Side-chain substitutions in a minibinder against ribosomal-protein-alanine N-acetyltransferase

The starting design is a helical minibinder of 65 residues, modelled with its first and third helices lying against ribosomal-protein-alanine N-acetyltransferase from Gammaproteobacteria. All structures and outcomes here are computed predictions rather than measurements, and real binding may differ.

Target sequence: MAAASLYELELLDAAALDEVCHLAARSDPHAWRQESWRSSLMHDWVLGARLDGVLLAVLVLRMGYLETELLYLLVAPEKRRQGLAAMLLDQAVIKSRELHSERMLLEVRASNESAIALYQSRGFVEDGRRRGYYPVLDADDSFEDALLMSLQLDHQQG

Starting binder sequence: NHEIVKALKKEIFEKFRGATKAEREKVTAEYRRKFRENGFSEELLQYSLAGAELYLREKGLWRET

On binder helix 1, His2 and Val5 meet target His100, Lys6 forms salt bridges with target Glu102 and Asp154, Lys9 hydrogen-bonds to the backbone of target Leu99, and Phe13 rests on target Tyr65. On helix 3, Glu43 pairs with target Lys95, Leu44 and Tyr47 cover the patch around target Leu99, and Leu54 and Tyr55 lie against target Arg62 and Tyr65, respectively. Each mutant is made from, and compared with, the best design so far, called the baseline.

1. Lys9Gln and Phe13Ala together have a negative predicted effect. In the baseline, these positions supply the hydrogen bond to target Leu99 and a ring against target Tyr65. Shortening both side chains could weaken either contact, but the mutant cannot be placed reliably on the target, so the cause is unresolved.

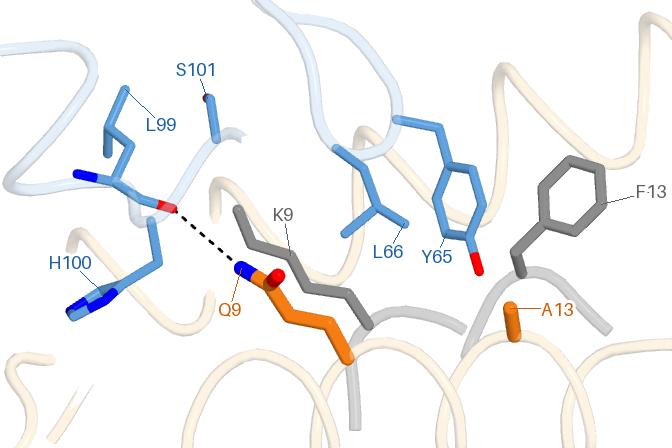
Lys9Gln and Phe13Ala near target Tyr65, Leu99 and His100, with old side chains in gray, new ones in orange and target residues in blue. Throughout, dashed lines are the polar contacts of just the one model drawn; the discussion ignores those that don't recur across predictions.

2. Tyr31Met and Ala50Tyr together have a positive predicted effect. Binder position 31, on helix 2, makes no consistent target contact before or after. On helix 3, the new Tyr50 reaches target His43, which alanine did not engage. The added packing is a plausible explanation, although neither mutation is tested alone. Both enter the baseline.

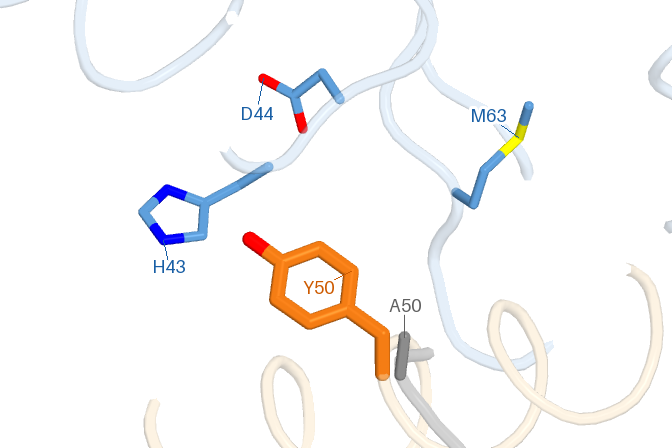
Ala50Tyr beside target His43, Asp44 and Met63.

3. With Phe13Leu, predicted affinity rises sharply. Both the old and the new side chain lie against target Tyr65, so the contacts alone do not explain the gain. Leucine may fit the space better than a rigid phenyl ring while keeping the contact hydrophobic. Leu13 is carried forward.

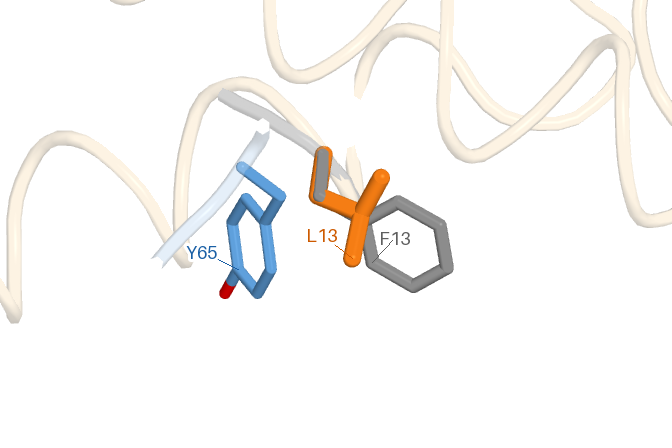
Phe13Leu next to target Tyr65.

4. Tyr50Arg is predicted to be neutral. Arginine lies against target His43 as tyrosine did, perhaps because its flat guanidinium group and long stem can stand in for a ring. The baseline keeps Tyr50.

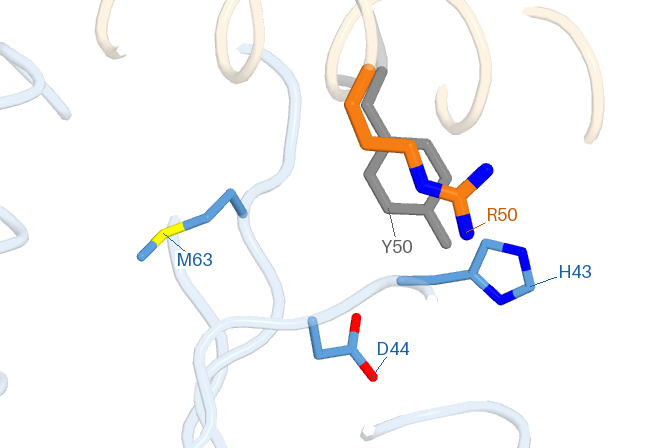
Tyr50Arg with target His43, Asp44 and Met63.

5. Lys9Arg is predicted to be strongly deleterious. Arginine keeps the hydrogen bond to the backbone of target Leu99 and adds another to that of His100, but binder Lys6 loses its packing against target Glu102. The bulkier tip may shift helix 1 slightly, at a cost the extra bond does not repay. Lys9 stays.

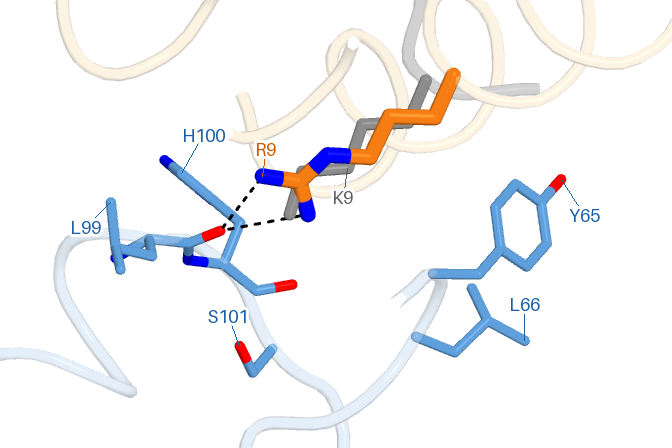
Lys9Arg among target Tyr65, Leu66, Leu99 and His100.

6. When Leu13Tyr is combined with Tyr47Glu, predicted affinity falls steeply. Binder position 13 still contacts target Tyr65. At binder position 47, tyrosine covered target Trp45, Met63 and Leu99, whereas glutamate retains only Leu99 and forms a salt bridge with target Lys95. Elsewhere, binder Tyr50 gains a hydrogen bond to the backbone of target His43, and binder Leu54 parts from target Arg62. The new polar contacts may be a poor exchange for the lost packing, but returning a ring to position 13 could also be costly. Neither mutation is kept.

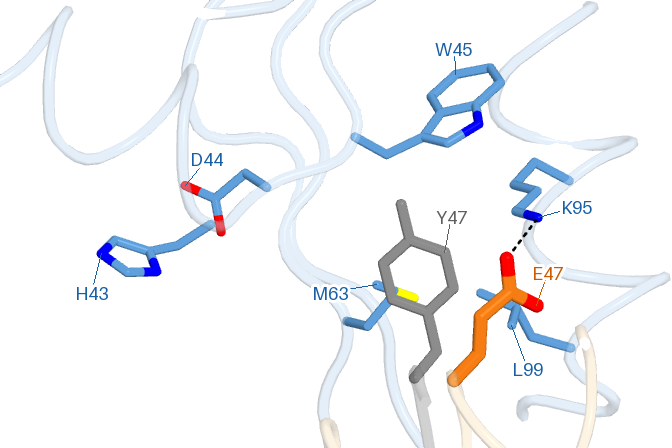
Tyr47Glu with target Trp45, Met63, Lys95 and Leu99.

7. The predicted effect of Val5Ser is strongly negative. Serine stays against target His100 and adds a hydrogen bond to it. Binder Phe40 also comes to rest on that histidine, while binder Glu43 approaches the like charge of target Glu98. Valine's nonpolar bulk probably seats the helix better than a small hydroxyl does, and it is retained.

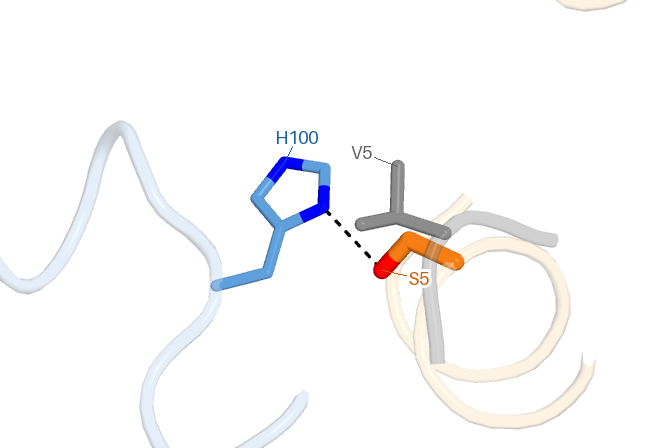
Val5Ser beside target His100.

8. Leu54Arg leaves predicted affinity about where it was. The new arginine still lies along target Arg62, which brings positive charges together, but it also hydrogen-bonds to the backbone of target Met63. Binder His2 gains a hydrogen bond to target Asp154 as well. These gains may offset the repulsion, and the baseline keeps Leu54.

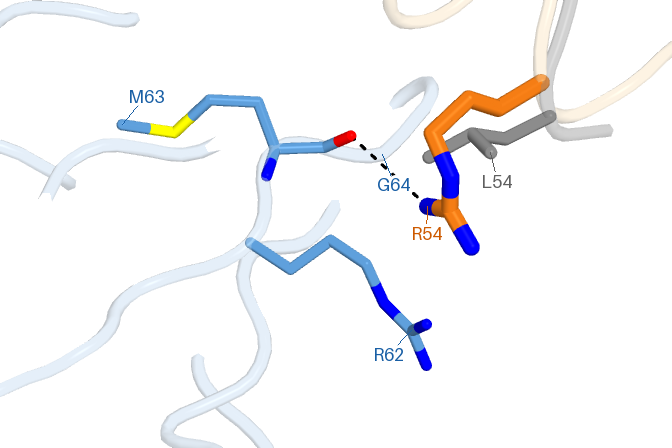
Leu54Arg alongside target Arg62, Met63 and Gly64.

9. The pair Lys6His and Gln46Arg is predicted to be beneficial. Binder His6 gives up lysine's salt bridge with target Glu102 but stays in contact with that residue, reaches target Leu66 and hydrogen-bonds to the backbone of target His100. Binder position 46 has no consistent target contact in either form. A closer fit of the histidine ring is a reasonable inference, though an indirect contribution from Arg46 cannot be excluded. Both mutations join the baseline.

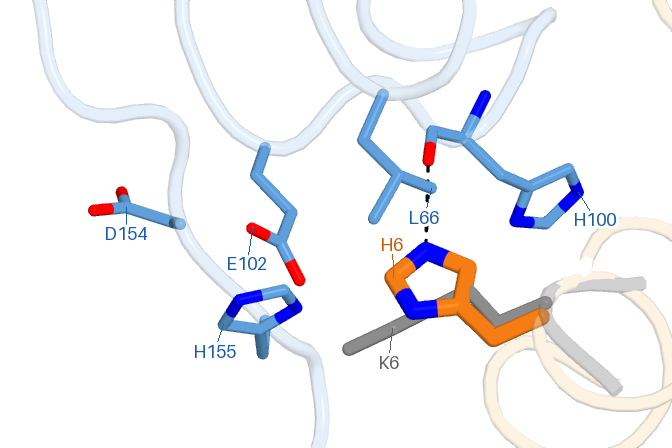
Lys6His among target Leu66, His100, Glu102 and Asp154.

10. With His6Ser and Lys9Thr, predicted affinity falls far below the baseline. Binder Ser6 only grazes target Leu66 and Glu102, and binder Thr9 settles against target Tyr65 and Leu66. The hydrogen bonds from these positions to the target backbone at His100 and Leu99 disappear, presumably because the new side chains are too short. The baseline stands.

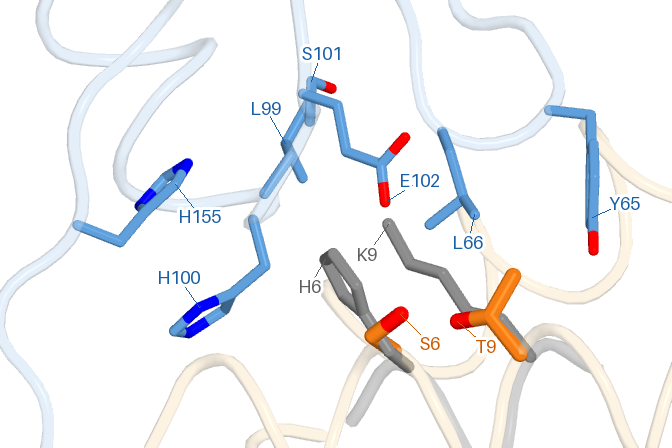
His6Ser and Lys9Thr near target Tyr65, Leu66, Leu99, His100 and Glu102.

11. Val5Thr with Lys9Trp is predicted to be very harmful. No dependable bound arrangement emerges, so only the old contacts can guide interpretation. Threonine adds polarity where valine met target His100, and tryptophan puts a large ring where a slender lysine reached the backbone of target Leu99. Either could contribute, and both are discarded.

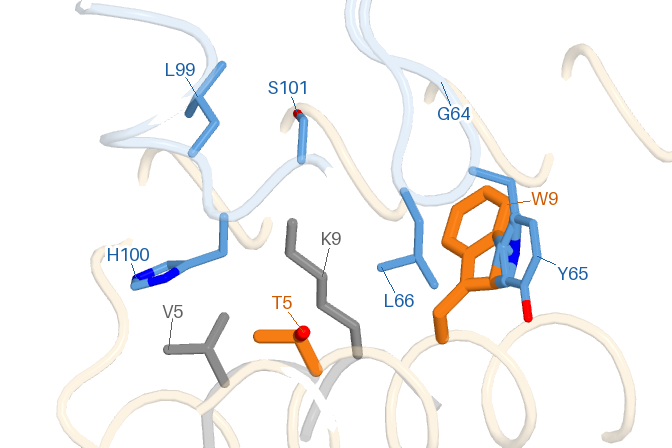
Val5Thr and Lys9Trp with target Tyr65, Leu66, Leu99 and His100.

12. Tyr50Leu and Gly51Leu have a large negative predicted effect. The mutant's placement on the target is uncertain. In the baseline, binder Gly51 just brushes target Met63, Gly64 and Tyr65, so there may be no room for a leucine. Replacing binder Tyr50 could also weaken the contact with target His43. Neither mutation is carried forward.

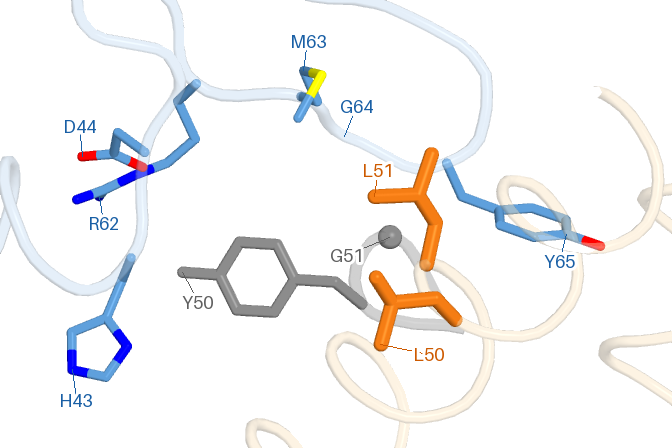
Tyr50Leu and Gly51Leu near target His43, Met63, Gly64 and Tyr65.

13. Predicted affinity falls sharply for Lys9Tyr combined with Tyr50Arg. The complex is too uncertain for new contacts to be assigned. Because Tyr50Arg alone was predicted to be harmless on an earlier baseline, suspicion falls on the loss of binder Lys9 and its bond to target Leu99, although Lys9Tyr is not isolated. The baseline is unchanged.

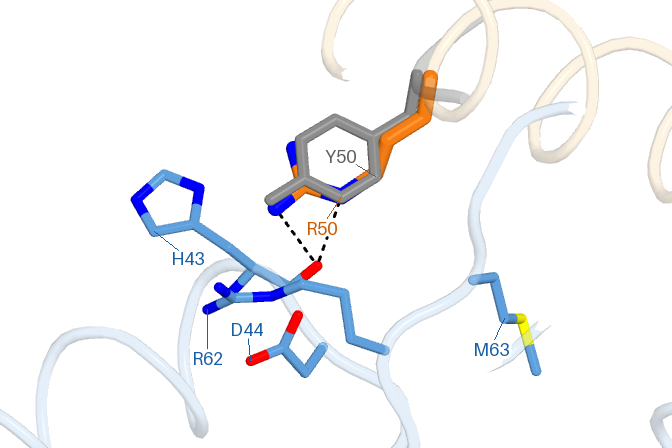
Tyr50Arg beside target His43, Asp44, Arg62 and Met63.

14. His2Phe is predicted to be highly deleterious. Phenylalanine still touches target His100, but it cannot hydrogen-bond to it and no longer contacts target His155. Binder Leu44 also loses its packing against target His100. The site appears to need histidine's compact, polar ring, and His2 remains.

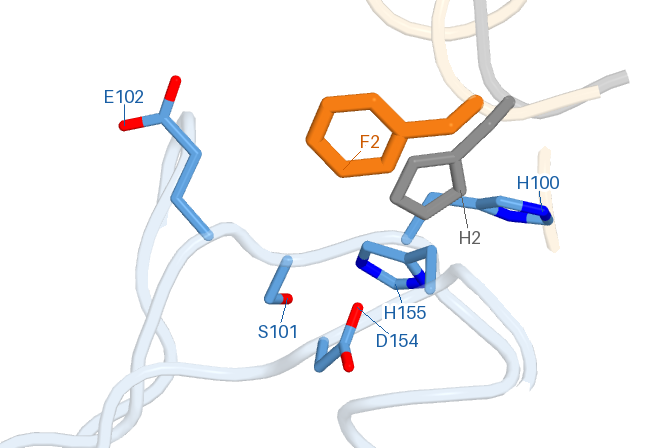
His2Phe with target His100, Asp154 and His155.

15. Lys9Arg, now on the baseline containing His6 and Arg46, again has a strongly negative predicted effect. The hydrogen bond to the backbone of target Leu99 persists, so the contacts offer no clear explanation. The repeated result suggests that lysine's shape matters beyond its charge, and lysine is kept.

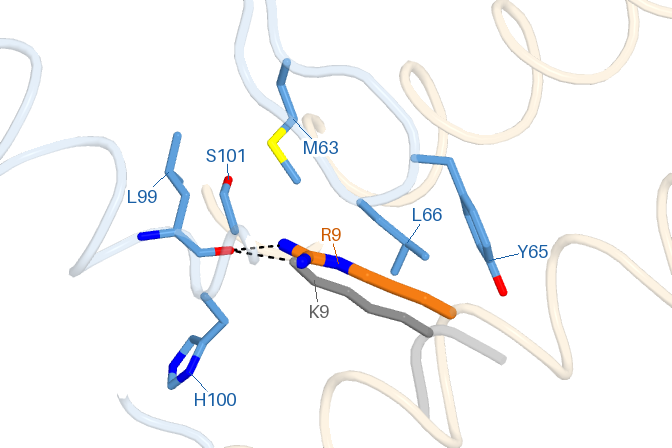
Lys9Arg near target Met63, Tyr65, Leu99 and His100.

16. His2Arg together with Lys9Tyr is predicted to be severely harmful. The mutations replace residues that hydrogen-bond to target His100 and Leu99. Disturbing those bonds might loosen helix 1, but no trustworthy model of the complex results, and the two effects cannot be separated. The mutant is set aside.

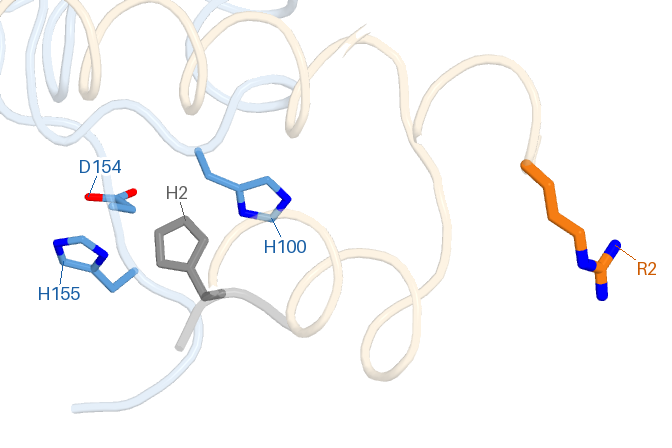
His2Arg, with the mutant laid onto the baseline's pose, beside target His100, Asp154 and His155.

The best design overall is mutant 9, which carries Lys6His, Phe13Leu, Tyr31Met, Gln46Arg and Ala50Tyr. Its predicted affinity is far above that of the starting design, and its interface is modelled with confidence.

Final binder sequence: NHEIVHALKKEILEKFRGATKAEREKVTAEMRRKFRENGFSEELLRYSLYGAELYLREKGLWRET

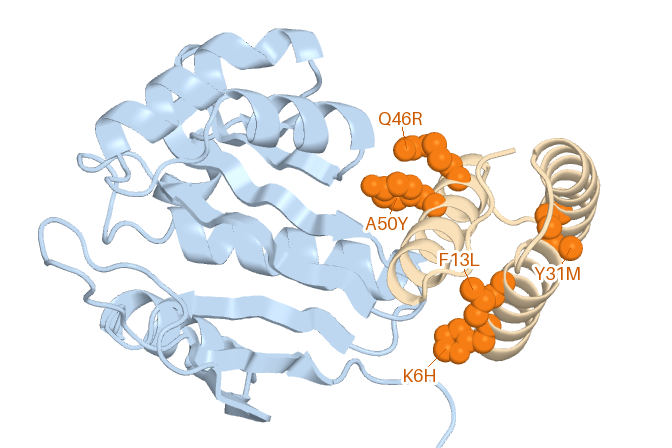
The whole final complex, with the target in pale blue, the binder in pale orange and the side chains that differ from the start as orange spheres.

Against this target, the predictions favor a first helix closely matched to the region around target Leu99 and His100. The preferred binder residues are a hydrogen-bonding histidine at position 2, a nonpolar valine at 5 and a lysine at 9 that reaches the target backbone. Histidine at 6 also reaches that backbone, and is favored in combination with Arg46. At binder position 13, facing target Tyr65, leucine is strongly preferred to phenylalanine.

On helix 3, the best design keeps Glu43 paired with target Lys95, the hydrophobic surfaces of Leu44 and Tyr47 over target Leu99, and Tyr55 against target Tyr65. Tyrosine and arginine serve about equally at binder position 50, as do leucine and arginine at 54. The predictions argue against replacing binder Lys9, even with arginine, and against serine at 5 or phenylalanine at 2. On the weaker evidence of paired mutations, they also discourage glutamate at 47 and a bulky side chain in place of Gly51.